The chemical problem at this site on a gp16 family protein from Motilimonas is its mixed surface. Nonpolar side chains lie among glutamines and acidic residues, on helices flanked by loops, and a binder has to accommodate them all.

Target: MTTAHRKSLITRIHIAKAQLKLDDDIYQAILASATKGKTSCSTMSLPELMAVMAAFEQRGFKTQKPTRKPANKTKAVRAPELAKINAIWRTMHQQGFVRDGSERALTAYSKRITGIAQLTWLQSNQASRVLESLKKWHTREMVKQLGEQPKNSQGKTPSYATICDIFQQAQGEQP

Starting antibody Fv: VH: EVQLQQSGPVLVKPGASVKISCKASGYTFTRFVMHWVRQSNGKSLEWIGRIKPKDGKTSYKHNFKDKASLTVDKSSSTAYMELHSLTSEDSAVYYCARLAAPYWGQGTTLTVSS VL: QAVVTQESALTTSPGETVTLTCRSSTGAVTTKNFPNWVQEKPDHLFTGLIAGTDLRMPGVPARFSGSLIGDKAALTITGAQTEDEAIYFCALFLNNLYVFGGGTKLTVL

Here is the predicted structure of the unmutated complex.
């Protein structure tokens, strides 16, 4: 119980450092100020960890309470699918097809597809649905700019990868 | 509908310079590279170079580096090729084109005659 | 100094299938060479037929198809028609330049 609580607090402190984009020097100063000189969470007591969390909350860190059953820990890391989703979103924003390139806007788009509030909560099949929806949207936008929809030799719509390659070549970007 | 409309035929004397225009429509002009190609005596096609309309960056085939200068006017969606120090061997039909998804201008005939 | 080679001339008849090829001196042609095919008709009229190996441009008849065959790019006309009599050029993206083939004059008799 105490060990699990302690680990939870240390994790939240590291998230706070990352969310607030703190340099190591500033991070260590906050730790030291809250704990009378300690600069590493590993040496802190539970009351000291709670004091550090209070200091980060005072500086604008918004804590998110963990869910009781972390379903995304059992099927959560679909890192390749999530990486592809983020890459396509960033590319579409750079190309001017997406006005708001923020993670908030991507999360809203994903929610419209899946009903799931957070990208990190997606199951594998849900992440695949978002990925395929993005590929279809991106393909439509690229085809509009290239001209009318081309057909492959079998009279079917070309693959996403093929359209991306042609679009990049047309832009004069690296082949 | 994508269209590339070129300026009309040109007759000039050796040593002159000319500027050929290519007005693009039916797509966002700044998105795609414009290529320039020539056809001599109705036979072979030679790639001259390309220009990125967004930033004006150019690339030329080595033998055209001193012959051609590519520019764009983004406000009019028009690409230009200026040809310098013309000789009778520069007499050809000159085209602007997109090549990755090919759309070609109608061509501009250049005749260099003394 | 890459060279792109095409047949200089081919003859076919209406209704026949004909295949034009496009070879690179630098090696096997792949999709990363972005092979494309253009048709030249009288009056110096150039029409783009095929983009990116096999993608038929809008308005191009379904009898035209592009592919890779062995180490070459290919344009196939399935059921050639008399109006297909033209000169056909391929272009390949090689060493950051586009290189055109010499063109194939197709005669349909």
């Amino acid at each position: 119980m105490t060990t699990a609580h302690r680990k939870s607090l240390i994790t939240r402190i590291h998230i706070a450092k990352a969310q607030l984009k703190l340099d190591d020097d500033i991070y260590q100063a906050i730790l030291a100020s809250a704990t009378k000189g300690k600069t590493s969470c590993s040496t802190m007591s539970l009351p000291e960890l709670m004091a550090v969390m209070a200091a980060f909350e005072q500086r604008g860190f918004k804590t998110q309470k963990p869910t009781r059953k972390p379903a995304n820990k059992t099927k959560a890391v679909r890192a390749p699918e999530l990486a592809k989703i983020n890459a396509i979103w960033r590319t579409m924003h750079q190309q001017g097809f997406v006005r708001d390139g923020s993670e908030r806007a991507l999360t809203a788009y994903s929610k419209r597809i899946t009903g799931i509030a957070q990208l990190t909560w997606l199951q594998s099949n849900q992440a695949s649905r978002v990925l395929e929806s993005l590929k279809k949207w991106h393909t439509r936008e690229m085809v509009k700019q290239l001209g009318e929809q081309p057909k492959n030799s079998q009279g079917k719509t070309p693959s996403y990868a093929t359209i991306c390659d042609i679009f990049q070549q047309a832009q004069g970007e690296q082949p | 509908e994508v269209q590339l409309q070129q300026s009309g035929p040109v007759l000039v004397k050796p040593g002159a310079s000319v500027k050929i225009s290519c007005k693009a429509s039916g797509y966002t002009f700044t998105r795609f590279v414009m290529h320039w190609v020539r056809q001599s005596n109705g036979k072979s096609l030679e790639w001259i170079g390309r220009i990125k309309p967004k930033d004006g960056k150019t690339s030329y085939k080595h033998n055209f580096k001193d012959k051609a200068s590519l520019t764009v006017d983004k406000s009019s969606s028009t690409a230009y090729m200026e040809l310098h120090s013309l000789t009778s061997e520069d007499s050809a039909v000159y085209y602007c084109a997109r090549l990755a998804a090919p759309y070609w201008g109608q061509g501009t005939t250049l005749t260099v005659s003394s | 100094q890459a060279v792109v080679t095409q047949e200089s001339a081919l003859t076919t008849s209406p209704g026949e299938t004909v295949t034009l090829t496009c070879r690179s001196s630098t090696g096997a042609v792949t999709t990363k060479n972005f092979p494309n095919w253009v048709q030249e008709k009288p009056d110096h009229l150039f029409t783009g037929l095929i983009a990116g190996t096999d993608l038929r441009m809008p308005g191009v008849p379904a009898r035209f198809s592009g592919s890779l065959i062995g180490d070459k790019a290919a344009l196939t006309i399935t059921g050639a028609q008399t109006e297909d009599e033209a000169i056909y050029f391929c272009a390949l993206f090689l060493n950051n330049l586009y290189v055109f083939g010499g063109g194939t004059k197709l005669t349909v008799l």

All structures here were computed, and every verdict on binding is a prediction from a modelled interface, with nothing measured. H: and L: mark the binder's heavy and light chains, numbered sequentially, while target residues carry no prefix.

## Mutant 1

The H:Y27→L + H:F32→A + H:Y103→F mutant was predicted to leave the binder far less able to bind. H:F32 had nestled among Q145, L146, F167, A170 and Q171, whereas both tyrosines only grazed the target. No reliable binding mode emerged. Losing the phenylalanine ring was the likeliest cause, though it was not isolated. The starting design remained the current lead.

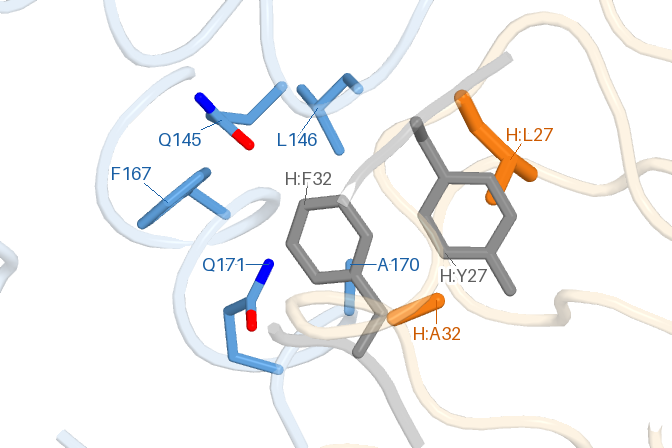
H:F32→A and H:Y27→L near Q145, L146 and F167, with old side chains gray, new ones orange and target residues blue. These views use one predicted model apiece and draw its polar contacts as dashes; the text follows the consensus of the predictions, so the two can differ.

## Mutant 2

Modelling L:F34→L + L:G52→Y + L:Y98→L suggested much poorer binding. L:F34 had rested against D165 and Q169, and L:Y98 had hydrogen-bonded to Q169. The mutant could not be placed with confidence and was dropped. A tyrosine replacing the glycine beside I166 may have lacked room.

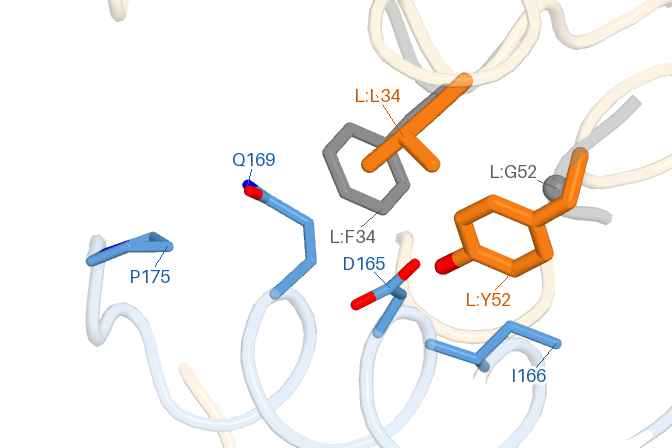
L:F34→L and L:G52→Y near D165, I166 and Q169.

## Mutant 3

It seemed from the prediction that H:F32→Y + L:F34→T + L:Y98→F bound far less strongly than the current lead. These replacements added a hydroxyl near L146 and F167, removed a ring from D165 and Q169, and deleted a hydroxyl that had bonded to Q169. Without a trustworthy structure, their effects could not be separated. None was kept.

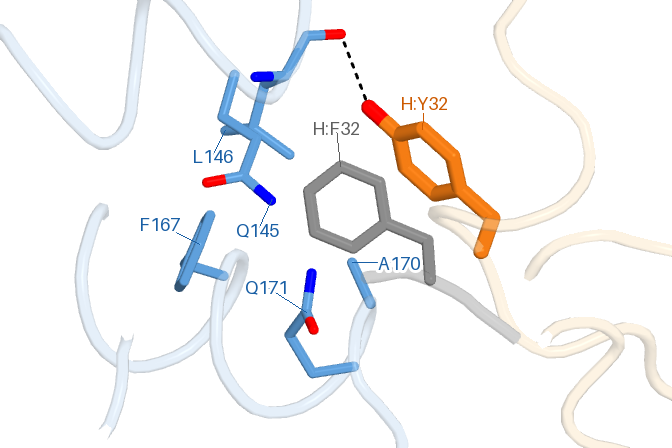
H:F32→Y among Q145, L146, F167, A170 and Q171.

## Mutant 4

H:V33→A + L:F34→L was expected to leave the binder about as able to bind. H:A33 kept the hydrogen bond to A170, which used only backbone atoms, and L:L34 still covered D165 and Q169. Other contacts shifted, including loss of the L:Y98 bond to Q169. The current lead stayed, but this tolerance of leucine pointed toward the other replacements as mutant 2's problem.

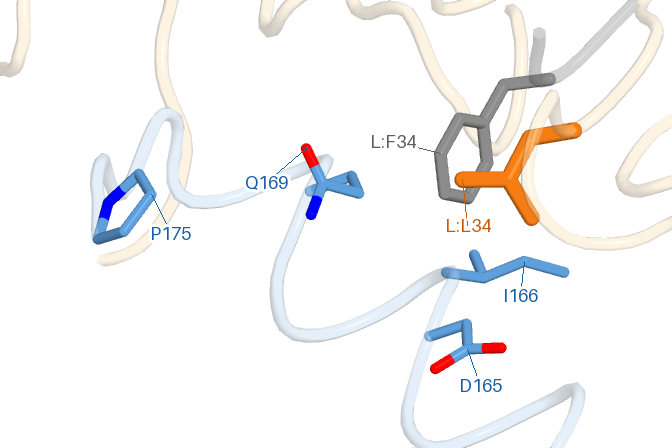
L:F34→L beside D165, I166 and Q169.

## Mutant 5

Calculations on H:Y27→E + H:R98→T suggested far poorer binding. H:R98 had donated a hydrogen bond to the L146 backbone, which threonine was probably too short to reach. The glutamate also put a charge where H:Y27 had brushed Q145. No dependable complex was found, and the pair was discarded.

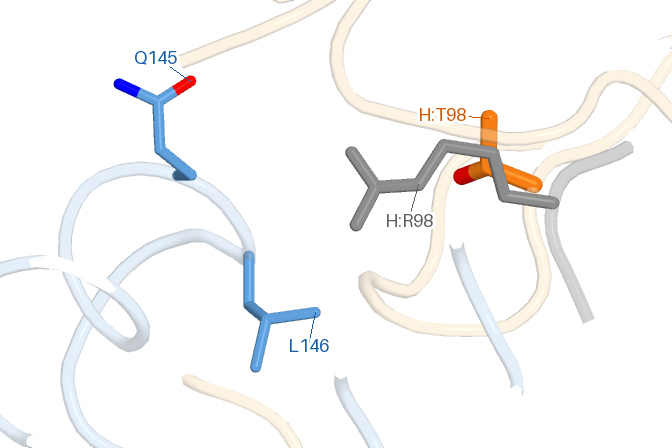
H:R98→T near Q145 and L146, with the mutant laid onto the earlier pose.

## Mutant 6

H:F32→Y + H:K52→Y + L:F34→L appeared in the model to bind much less strongly than the current lead. Its placement was uncertain, and it was set aside. Since L:L34 had been tolerated, suspicion fell on the tyrosines: one enlarged the closely surrounded H:F32, and the other replaced a lysine skimming Q171 and G172.

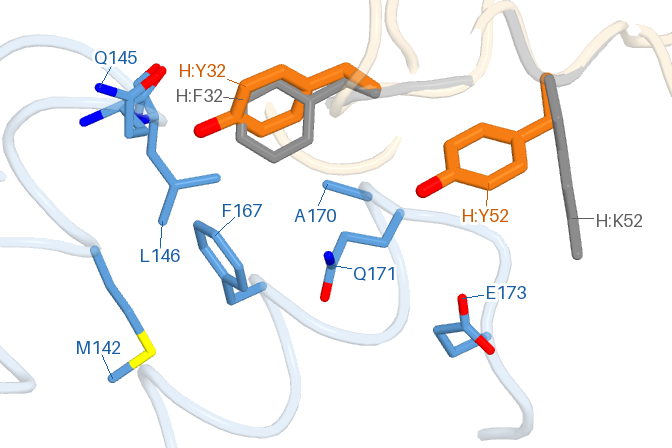
H:F32→Y and H:K52→Y near F167, Q171 and E173, with the mutant laid onto the earlier pose.

## Mutant 7

H:Y103→L + L:D54→R + L:R56→K was predicted to leave the binder much less able to bind. L:D54 and L:R56 had made backbone hydrogen bonds with S153 and K151, respectively, while H:Y103 lay lightly against L146 to E148. Backbone bonds need no particular side chain, and no convincing new structure emerged, so the contacts left this loss unexplained. The current lead stood.

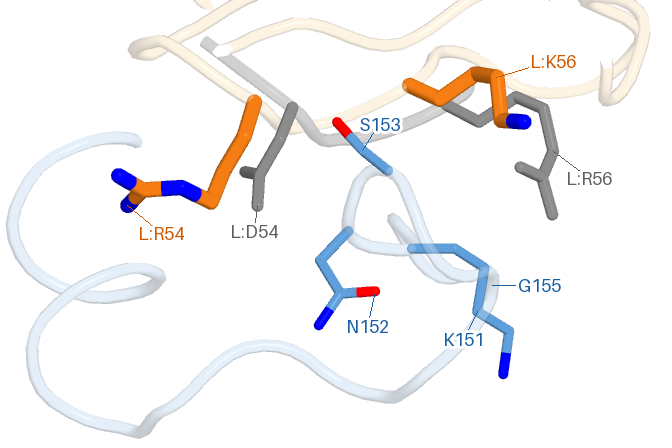
L:R56→K and L:D54→R beside K151, N152 and S153.

## Mutant 8

Modelling H:R31→M + L:R56→Y suggested better binding. H:M31 gave up arginine's hydrogen bonds to Q95 and Q145, stayed against F97 and Q145, and reached F167. L:Y56 kept the backbone bond to K151 and added packing along K151, N152 and S153.

Methionine suits aromatic neighbours, and a flat ring can cover a loop, so either replacement could have helped. The gain came despite losing the L:K32 salt bridge to D165 and the L:D54 bond to S153. This mutant became the current lead.

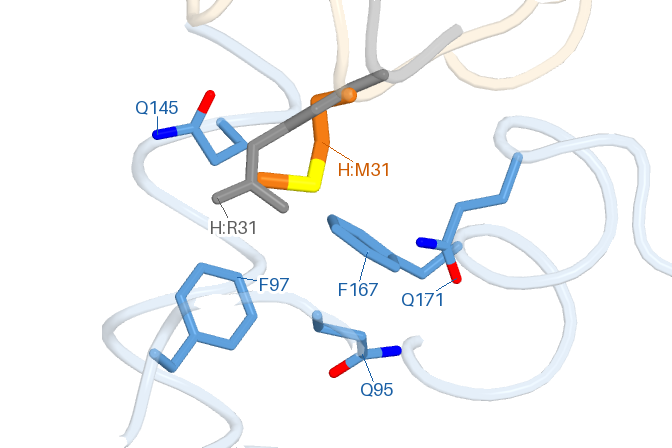
H:R31→M among Q95, F97, Q145 and F167.

## Mutant 9

It seemed from the calculations that H:F32→L + L:D54→I + L:Y56→F bound more strongly than the current lead. H:L32 retained Q145, F167 and A170 but let go of L146 and Q171. L:F56 still lay along K151 to S153, without the backbone bond.

Where L:D54 had hardly engaged the target, L:I54 settled against P158, T162 and I166. Trading a charge for hydrocarbon on that largely nonpolar patch was a plausible benefit, though not tested alone. All three replacements were carried forward.

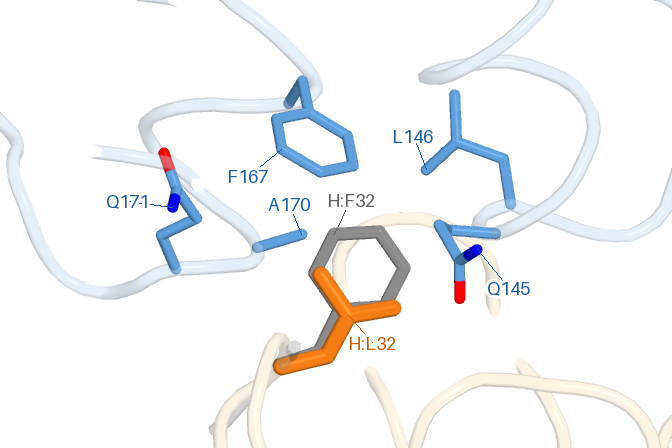
H:F32→L among Q145, F167 and A170.

## Mutant 10

H:R98→A + L:L55→V was expected to leave the binder far less able to bind. Alanine lost arginine's hydrogen bonds to the Q145 and L146 backbone and made no lasting contact. L:V55 kept P150 and I166 and added L146. Together with mutant 5, this implicated the missing arginine. Neither replacement was kept.

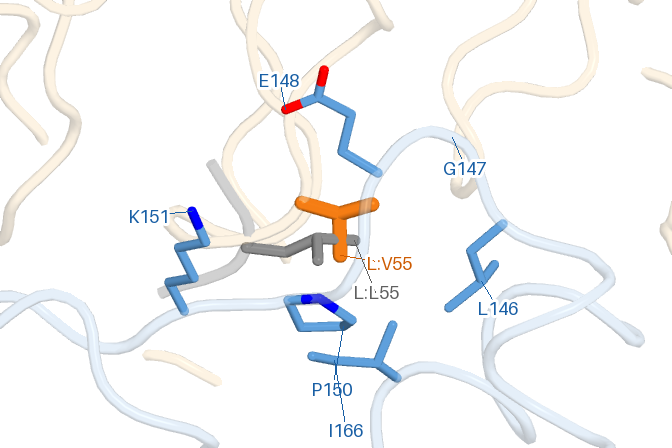
L:L55→V near L146, P150 and I166.

## Mutant 11

Calculations on H:M31→L + L:P35→A suggested essentially unchanged binding. H:L31 held F97 and Q145 and exchanged G96 for Q95 and F167, so another nonpolar side chain apparently served. Neither residue at L:35 consistently touched the target. The current lead was retained.

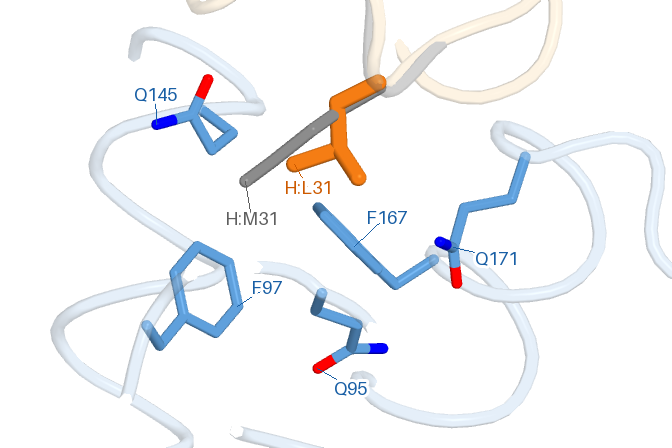
H:M31→L near Q95, F97, Q145 and F167, with the old binder laid onto the new pose.

## Mutant 12

L:F34→L + L:L55→M + L:N95→S appeared in the model to bind about as strongly as the current lead. L:L34 kept Q169 but lost D165, and L:M55 traded packing against P150 and I166 for a backbone bond to K151. L:95 remained without steady contact. L:F93 and L:Y98 released Q169, while L:N96 gained a hydrogen bond to Q174. Gains and losses may have cancelled, and the current lead stayed.

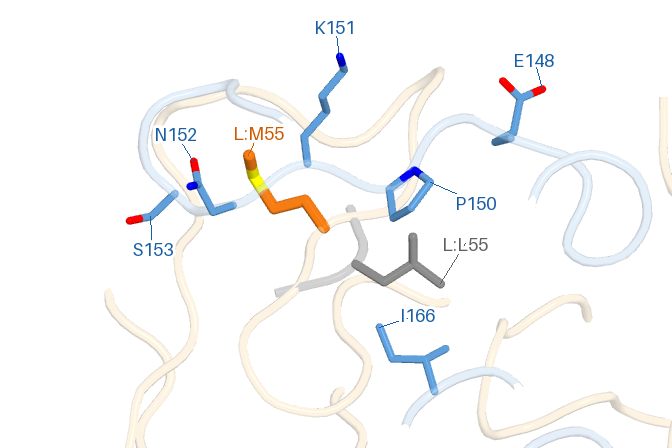
L:L55→M near P150, K151 and I166.

## Mutant 13

H:G26→N + H:Y27→M + H:Y103→F was predicted to leave the binder much less able to bind. H:26 lost a glancing contact with K144, H:27 and H:L32 came away from Q145, and H:T28 lost its backbone bond to that glutamine. H:F103 still met E148 but lacked the hydroxyl that had bonded to it. Disturbance at either Q145 or E148 could have been responsible. The mutant was dropped.

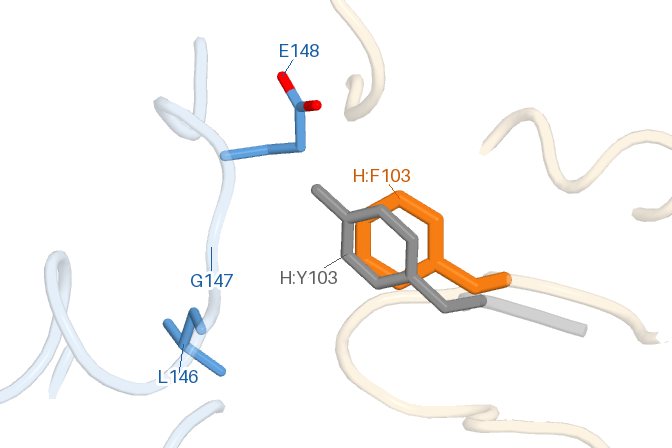
H:Y103→F beside L146, G147 and E148.

## Mutant 14

Modelling H:Y27→D + H:T28→V + H:L32→Y suggested far poorer binding. H:D27 lost the ring contact with Q145, and H:V28 lost threonine's hydrogen bonds to it. H:Y32 bonded to the L146 backbone but left Q145 and F167. The binder shifted, taking H:M31 off G96 and F97. The loosened hold around Q145 probably contributed, and the current lead stood.

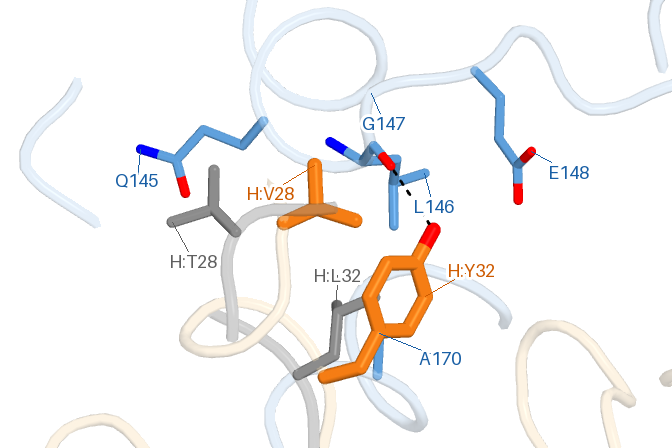
H:L32→Y and H:T28→V near Q145, L146 and A170, with the old binder laid onto the new pose.

## What the predictions favored

The best design overall was mutant 9, predicted to bind far better than the start and differing from it by H:R31→M + H:F32→L + L:D54→I + L:R56→F.

Final design: VH: EVQLQQSGPVLVKPGASVKISCKASGYTFTMLVMHWVRQSNGKSLEWIGRIKPKDGKTSYKHNFKDKASLTVDKSSSTAYMELHSLTSEDSAVYYCARLAAPYWGQGTTLTVSS VL: QAVVTQESALTTSPGETVTLTCRSSTGAVTTKNFPNWVQEKPDHLFTGLIAGTILFMPGVPARFSGSLIGDKAALTITGAQTEDEAIYFCALFLNNLYVFGGGTKLTVL

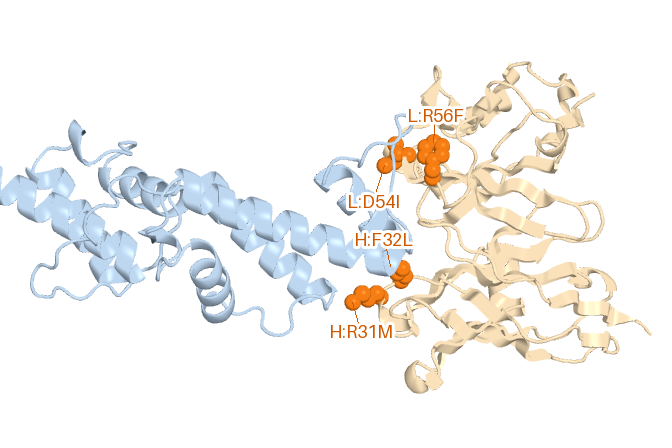
The final complex, with the target pale blue, the binder pale orange and side chains that differ from the start as orange spheres.

The predictions favored nonpolar side chains at four positions: methionine or leucine at H:31 against F97, leucine at H:32 against F167 and A170, isoleucine at L:54 over P158 and I166, and an aromatic ring at L:56 along K151 to S153. These arrived in groups, so their individual contributions remained uncertain.

They also favored preserving the surrounding polar contacts: H:R98 reaching the Q145 and L146 backbone, H:T28 bonding to Q145 with H:Y27 packed alongside, and H:Y103 bonding to E148. There was more latitude at H:33, L:34 and L:55, which accepted alanine, leucine and methionine, respectively.

The changes to avoid were shortening H:R98, replacing H:Y27 or H:Y103, and putting alanine or tyrosine at H:32. Every mutant containing one was predicted to bind far worse, although each carried other replacements too.